# Editing a minibinder against a head-tail adaptor protein

The target is a head-tail adaptor protein from Actinomycetes.

Target sequence: MDSLVVLRPRMTVDRYSSVEKPDWTLPPERITVPFLVSVQPLSSSEDGPERPAVTTTWRLLTPPGRDLDLRSVDRVEVNGEMTMSVVGDVARYRAGAPGRVHHVRAALERVAG

Starting binder sequence: SNPFEDKTAKEALQAVIDRIESLSPEQKEKLANYNPEGGGDGSFLREMKNDPEMDEDEGRELARMMAQIIEQIEQ

Backbone model:
Amino acid sequence: MDSLVVLRPRMTVDRYSSVEKPDWTLPPERITVPFLVSVQPLSSSEDGPERPAVTTTWRLLTPPGRDLDLRSVDRVEVNGEMTMSVVGDVARYRAGAPGRVHHVRAALERVAG
Amino acid sequence: SNPFEDKTAKEALQAVIDRIESLSPEQKEKLANYNPEGGGDGSFLREMKNDPEMDEDEGRELARMMAQIIEQIEQ
């Protein structure tokens, strides 16, 4: 399993458009997750026979019985090494009784350099 | 590698459920403290195993995570 830090961006309002957007030029809030998670490749892409397979999408899972305040605007730092962006919505799996979180699932992509 | 790579998600989840049921009362207490939202008794794994829409790779990975937690508790 993998260690995780949530990187929560500062939000900045564009004066001309009035749109609030993440500003990754500012230092994000760093939130250390107090438990290990699973970050595993979800898919890979190949661009023909001369290129190696490249993992482009990853899956984050919390252990059963662990909730995580992860948001679609966040990035994550995995094992202190790899920074990824959350792709799409963060899902909470809820089987059985209401209000009981079984686990959290999110799709991730590496931040382009 | 994943020890459940050659199993279905149902088989992997059942193997971990059986392992939880064989734990000592002290080990079960440690497992319950590890999972503060609940499910340390295997109930979450049973719910996943019985979900007809369960993703096979996700189910195997949840089983693998629980097996690793149990290994840490047993040491």

All structures and binding effects described here are computed, and none is measured.

1. Would the binder with Glu47→Val, Asp51→Gly and Glu61→Val be a stronger or a weaker candidate? Weaker, the prediction says, so the starting design stays. In binder helix 4, Val61 still touches the target's Gln40 and Leu61, but it cannot replace the glutamate's hydrogen bond to target Ser38. Gly51, in a loop, gives up a hydrogen bond to target Tyr93, while Val47 in helix 3 still rests on target Ala95. The lost polar contacts are the likely cost.

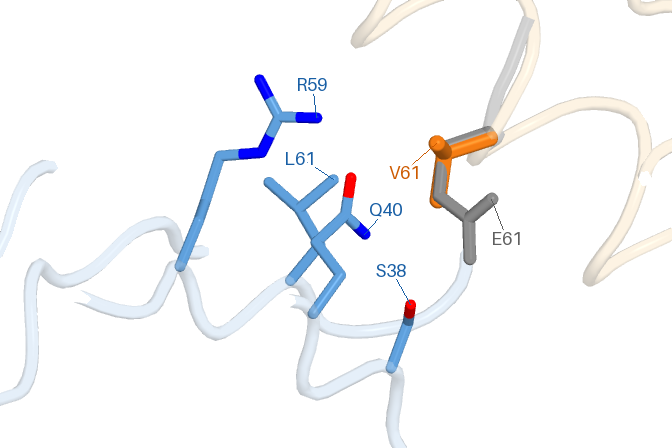
Binder Glu61→Val, with the old side chain gray, the new one orange, and target Ser38, Gln40, Arg59 and Leu61 blue. Here and below, any dashes link polar atoms that lie close in one sampled model; the text follows the consensus of the predictions, so the two can differ.

2. Should Glu58→Tyr, Leu62→Ala and Ile69→Pro, all in helix 4, go forward? No; they are predicted to undermine binding badly. Tyr58 reaches the target's His102 and Thr62 backbone but gives up a salt bridge to Arg105 and a hydrogen bond to His103. Ala62 keeps target Pro64 while losing Leu61 and His103, and Pro69 lets go of target Met1. Proline also lacks the backbone NH that a helix uses, so charge, packing and fold may all suffer.

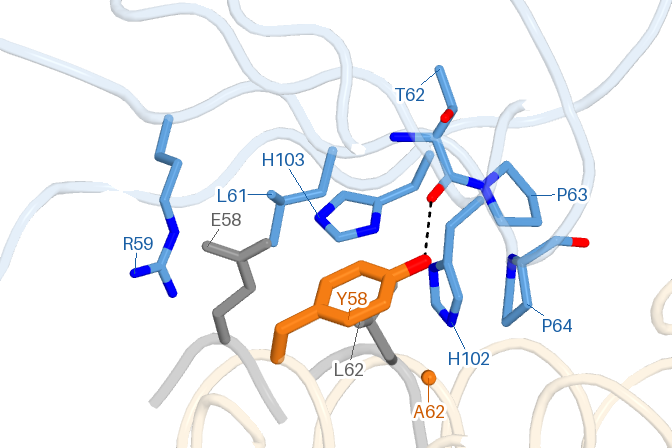
Binder Glu58→Tyr and Leu62→Ala beside target Arg59, Leu61, Pro64 and His103.

3. Is binding impaired by Phe44→Gln, Met65→Tyr and Gln68→Tyr? Yes, predicted binding is impaired, and the edits are dropped. Phe44 in helix 3 covers the target's Pro64, Gly65, Arg100 and His102, whereas glutamine keeps only Pro64 and a hydrogen bond to the Gly65 backbone. In helix 4, Tyr65 exchanges target Ser38, Leu61 and Thr62 for Leu36 and Val37, and Tyr68 settles against target Met1. The new contacts apparently fail to repay the lost packing.

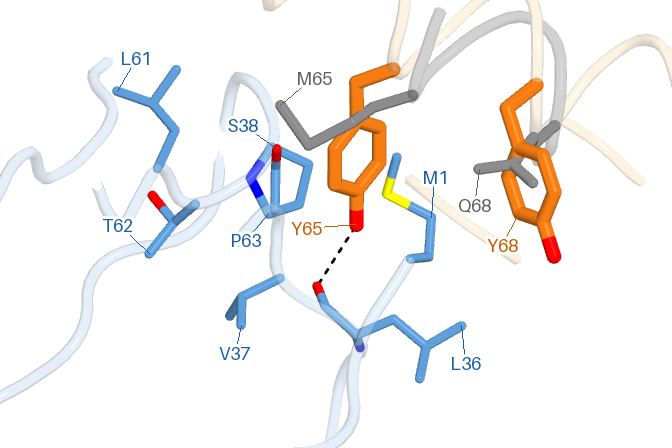
Binder Met65→Tyr and Gln68→Tyr near target Met1, Leu36, Val37 and Pro63.

4. Would Tyr34→Pro, Glu47→Leu and Leu62→Met make a stronger or a weaker binder? Weaker, by prediction, so the starting design stands. Loop residue Tyr34 makes a backbone hydrogen bond to target Arg66 that disappears with proline, and Leu47 leaves target Ala95. Met62 keeps the same target partners as leucine: Leu61, Pro64 and His103. The binder also shifts, and its Pro36 comes off target Arg66, so a loosened loop may contribute.

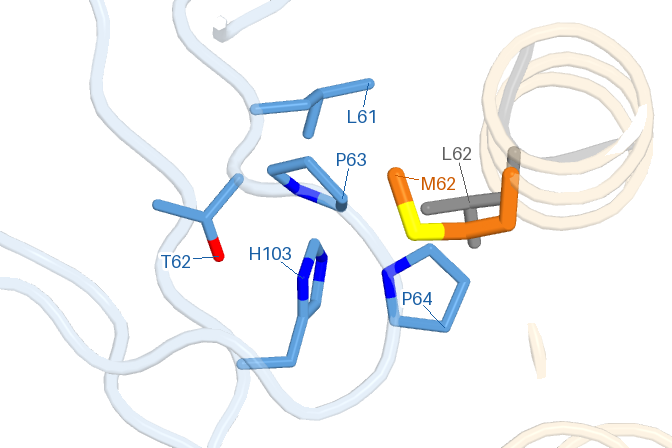
Binder Leu62→Met with target Leu61, Pro64 and His103.

5. Should Ser43→Tyr, Phe44→His and Glu58→Trp be adopted? No; computed binding falls sharply. The variant cannot be placed reliably on the target, so only the old contacts offer clues. Loop residue Ser43 merely grazes target Arg100, but Phe44 covers the patch around target Pro64, and Glu58 pairs with target Arg105. A more polar ring at 44 and a bulky, uncharged one at 58 could disturb both sites.

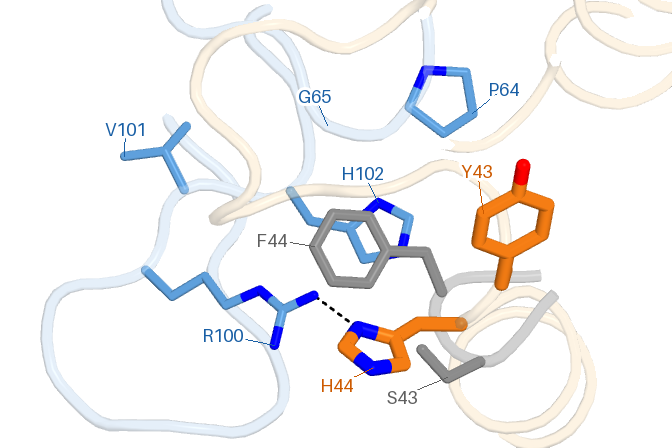
Binder Phe44→His and Ser43→Tyr near target Pro64, Gly65, Arg100 and His102.

6. Do Glu47→Ala, Glu58→Leu and Leu62→Ile impair binding? Yes, severely in the prediction, and they are discarded. No dependable model of the complex emerges. Leucine at 58 cannot form the salt bridge to target Arg105, and isoleucine, which branches nearer the backbone, may fit target Leu61, Pro64 and His103 less well. Ala47 shortens a side chain that lay against target Ala95. These effects cannot be separated here.

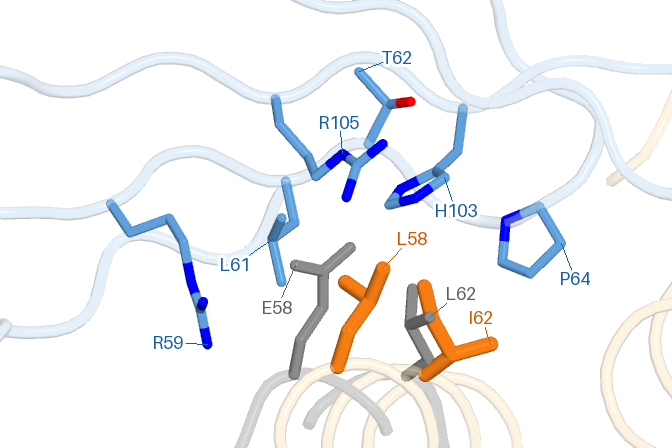
Binder Glu58→Leu and Leu62→Ile with target Leu61, Pro64, His103 and Arg105.

7. Would the variant with Glu5→Lys and Glu58→Asp be a stronger or a weaker candidate? Stronger, the prediction says, and it becomes the best design so far. Asp58 loses the hydrogen bond to target His103 but stays against Leu61 and forms salt bridges with both Arg59 and Arg105. The shorter acid seems to suit this positive patch, which fits the poor showing of every variant with an uncharged residue here. Lys5, like the glutamate it replaces, makes no lasting target contact. Binder Glu37 gains a backbone hydrogen bond to target Arg100.

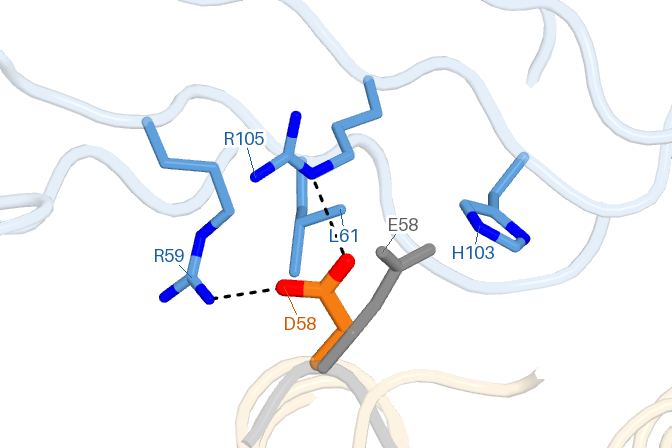
Binder Glu58→Asp among target Arg59, Leu61, His103 and Arg105.

8. Should Glu47→Ala, Asn50→Glu and Met65→Leu join that design? No; they are expected to undermine binding. Glu47 lies on target Ala95 and now hydrogen-bonds to the Gly96 backbone, but alanine hardly reaches either. Leu65 keeps the target's Met1 and Ser38 while losing Leu61, Thr62 and Pro63, and loop position 50 stays out of contact. Binder Met48 also leaves target His103, so thinner packing is a plausible cause.

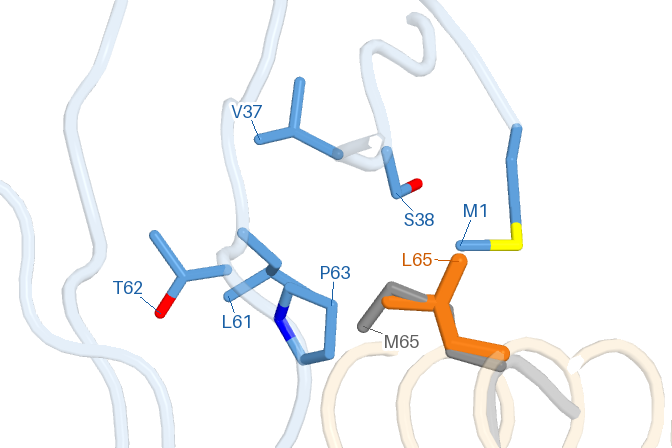
Binder Met65→Leu beside target Met1, Ser38, Leu61, Thr62 and Pro63.

9. Is binding impaired by Gly42→Asn, Glu53→Pro and Met65→Leu? Yes, modelled binding drops, and the round 7 design stays. Loop positions 42 and 53 have no stable hold on the target before or after. Leu65 again touches only target Met1 and Ser38. That smaller footprint is the visible loss, although proline could also restrict the shape of its loop.

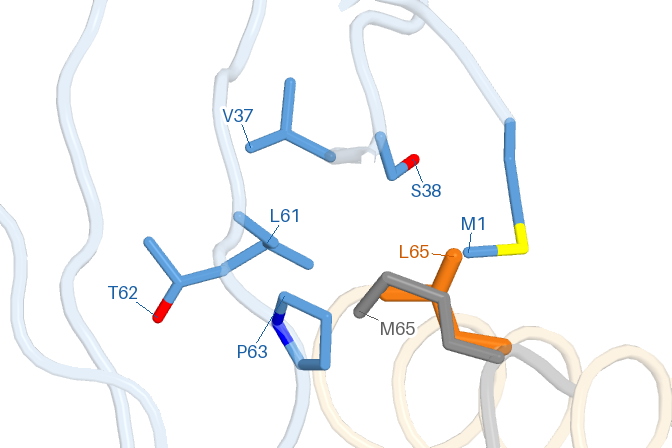
Binder Met65→Leu with target Met1, Val37, Ser38 and Pro63.

10. Would Gly42→Asn, Asp51→Met and Met65→Leu give a stronger or a weaker candidate? Stronger, as computed, and all three are carried forward. Asp51 has no steady partner by this stage, whereas Met51 lies against target His102. The binder repositions: Asn42 hydrogen-bonds to target Arg66, Phe44 moves onto that same arginine, and Leu65 meets target Met1, Val37 and Pro63. Two of these edits also appear in round 9, so the difference lies in adding Met51, keeping Glu53, or both. An edit's contacts can depend on its companions.

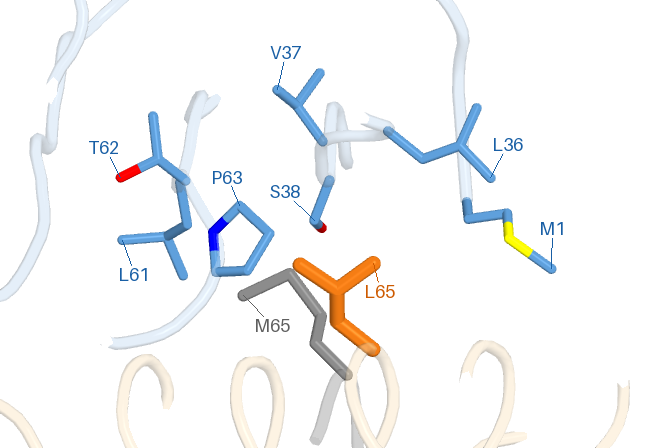
Binder Met65→Leu near target Met1, Leu36, Val37 and Pro63.

11. Should Glu47→Leu, Glu61→Leu and Ile69→Ala go into the next round? No; predicted binding is far poorer, with no trustworthy placement of the binder. In the best design so far, Glu47 forms a salt bridge with target Arg100, Glu61 hydrogen-bonds to target Ser38, and Ile69 rests on target Pro63. Leucine side chains can make neither polar interaction, and alanine offers less surface for packing, which together may explain the fall.

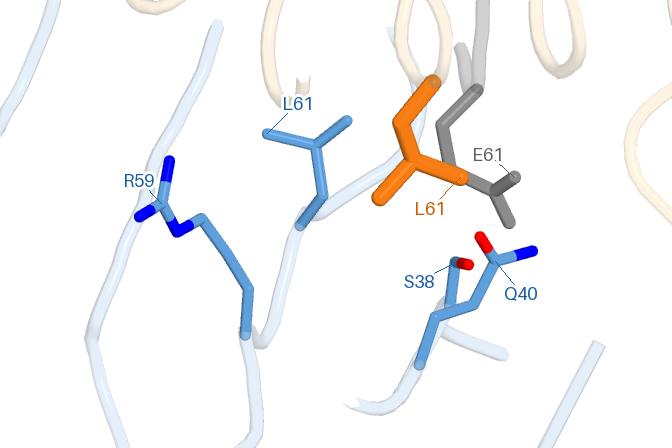
Binder Glu61→Leu with target Ser38, Gln40, Arg59 and Leu61.

12. Does binding suffer with Arg46→Glu, Glu61→Lys and Arg64→Tyr? Yes, greatly, according to the prediction, and none is kept. Glu46 would remove a like-charge pairing between helix 3 and target Arg100, and Arg64 in helix 4 only brushes target Ser38 and Gln40. Lys61, however, puts a positive charge where glutamate lay against target Arg59. Repulsion there is a reasonable guess, but the modelled complex is too uncertain to confirm it.

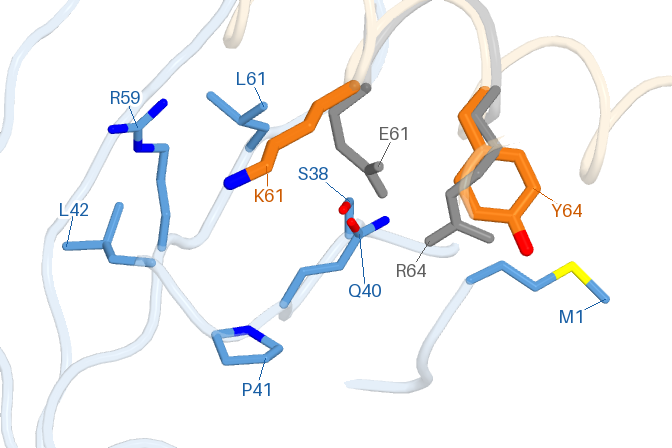
Binder Glu61→Lys and Arg64→Tyr near target Ser38, Gln40, Arg59 and Leu61.

13. Would Phe44→Met, Glu47→Pro and Gln68→Ile make the binder stronger or weaker? Much weaker, as modelled, so the round 10 design remains. Met44 loses the phenylalanine's contact with target Arg66. Pro47 still touches target His102 but forfeits both the backbone hydrogen bond to it and the salt bridge to Arg100, and it may distort helix 3. Ile68 stays against target Met1 without the glutamine's hydrogen bond. Binder Asn42 also loses its bond to target Arg66, so the damage appears widespread.

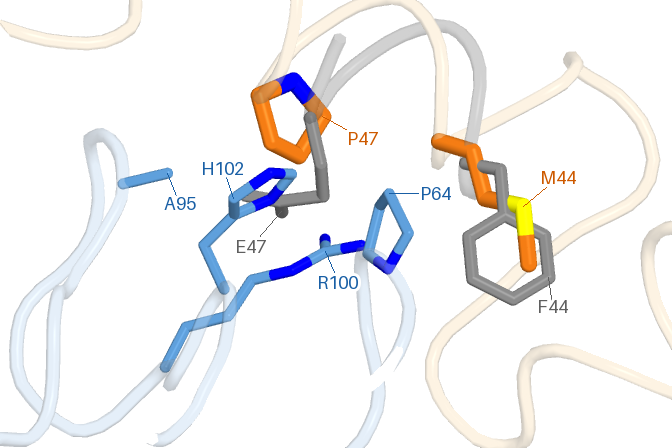
Binder Glu47→Pro and Phe44→Met, with the old binder laid onto the new pose, near target Pro64, Ala95, Arg100 and His102.

14. Should Glu47→Ala, Asp55→Pro and Arg64→Lys be carried forward? Yes; they are predicted to boost binding. Ala47 gives up the salt bridge to target Arg100 but keeps the contact with Pro64 and the backbone hydrogen bond to His102. Loop residue Pro55 just reaches target Tyr93, Lys64 sits clear of the target, and binder Leu62 regains target Pro64. These contacts do not clearly explain the gain. Ala47 also appears in the rejected variants of rounds 6 and 8, but with other companions and before the binder repositions.

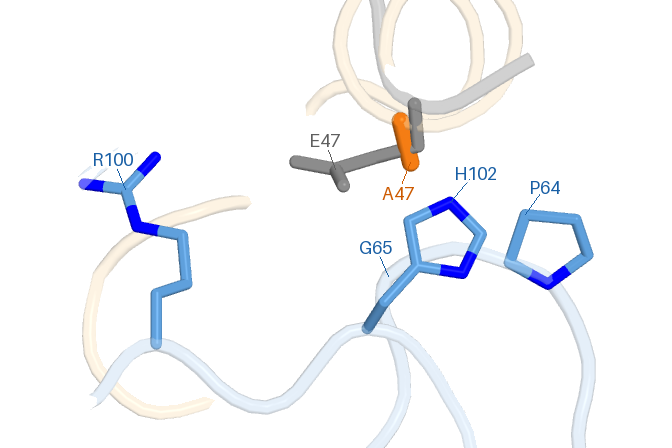
Binder Glu47→Ala beside target Pro64, Gly65, Arg100 and His102.

15. Is binding impaired by Leu13→Phe, Phe44→Tyr and Asn50→Glu? Not at all; predicted binding is enhanced, making this the best design so far. Phe13 reaches from helix 1 to target His102, where leucine made no contact. Tyr44 keeps a ring against target Arg66, adds a hydrogen bond to it and also touches Pro63. Glu50 replaces glancing contacts with packing against target Gly96 and a salt bridge to Arg100. Any of these gains could help, even though binder Met51 now leaves target His102.

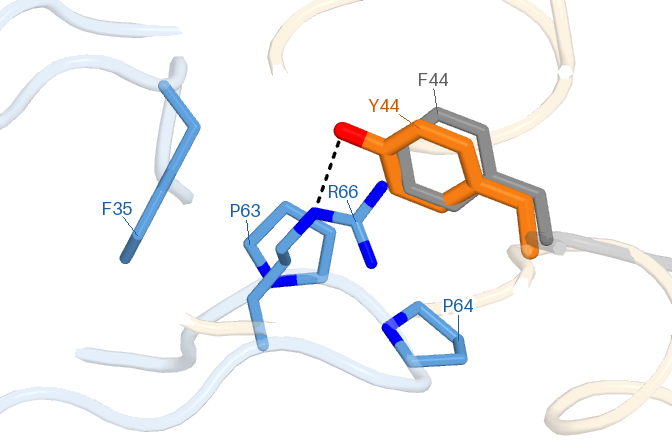
Binder Phe44→Tyr with target Phe35, Pro63, Pro64 and Arg66.

16. Would the loop edits Asn35→Phe, Gly38→Pro and Gly39→Phe yield a stronger or a weaker candidate? Far weaker, by computation, and they are set aside. Asn35 touches the target's Phe35 and hydrogen-bonds with its Pro34 and Arg66, while the replacement only skims the surface. Pro38 loses a backbone-to-backbone hydrogen bond with target Asp67, and Phe39 finds no partner. The binder shifts, and its Phe13 leaves target His102. The glycines probably allow a loop shape that rigid or bulky residues resist.

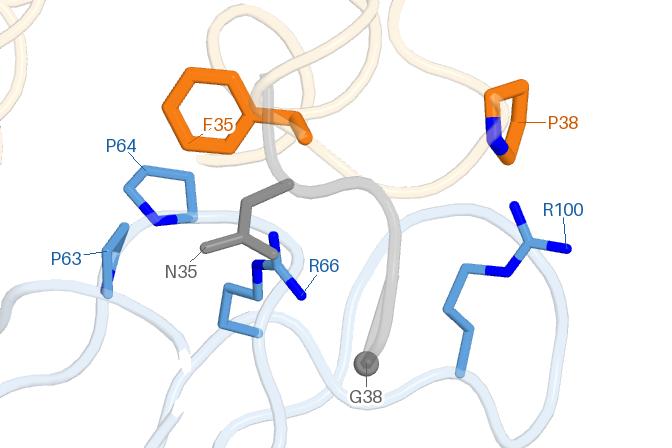
Binder Asn35→Phe and Gly38→Pro, with the old binder laid onto the new pose, near target Pro63, Pro64, Arg66 and Arg100.

The best design overall is that of round 15, which combines the edits of rounds 7, 10, 14 and 15. It is predicted to bind far better than the starting design, and its interface is modelled with confidence.

Final binder sequence: SNPFKDKTAKEAFQAVIDRIESLSPEQKEKLANYNPEGGGDNSYLRAMKEMPEMPEDDGRELAKLMAQIIEQIEQ

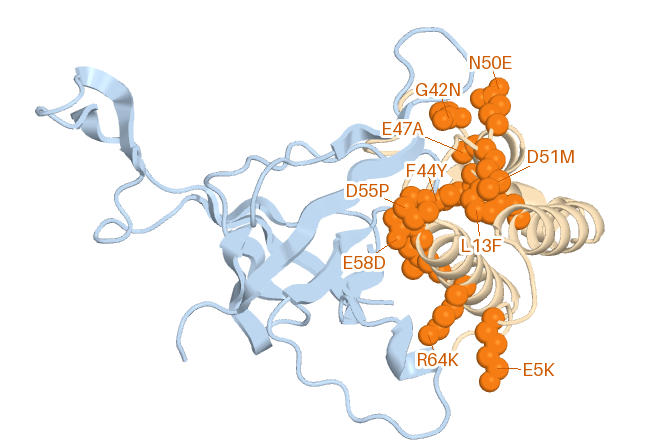
The final complex, with the target pale blue, the binder pale orange, and side chains that differ from the start as orange spheres.

The predictions favor a binder that covers the target's Leu61, Pro63 and Pro64 with nonpolar side chains and gives the surrounding arginines polar partners. On binder helix 4, that means Leu62, Leu65, Met66 and Ile69 for packing, Asp58 for the target's Arg59 and Arg105, and Glu61 and Gln68 for hydrogen bonds to target Ser38 and Met1.

Around helix 3, they favor an aromatic residue at 44, with tyrosine able to bond to target Arg66, and an acid at 50 facing target Arg100. Position 47 can be small when its backbone bonds to target His102, which binder Phe13 also touches. The loop carrying Asn35 and Gly38 supplies backbone hydrogen bonds to target Arg66 and Asp67.

They disfavor removing the negative charge at binder positions 58 or 61, placing proline within the contacting helices, and stiffening or crowding the loop from 34 to 39. Because every round combines edits, these preferences are best supported in the combinations and binding poses in which they appear.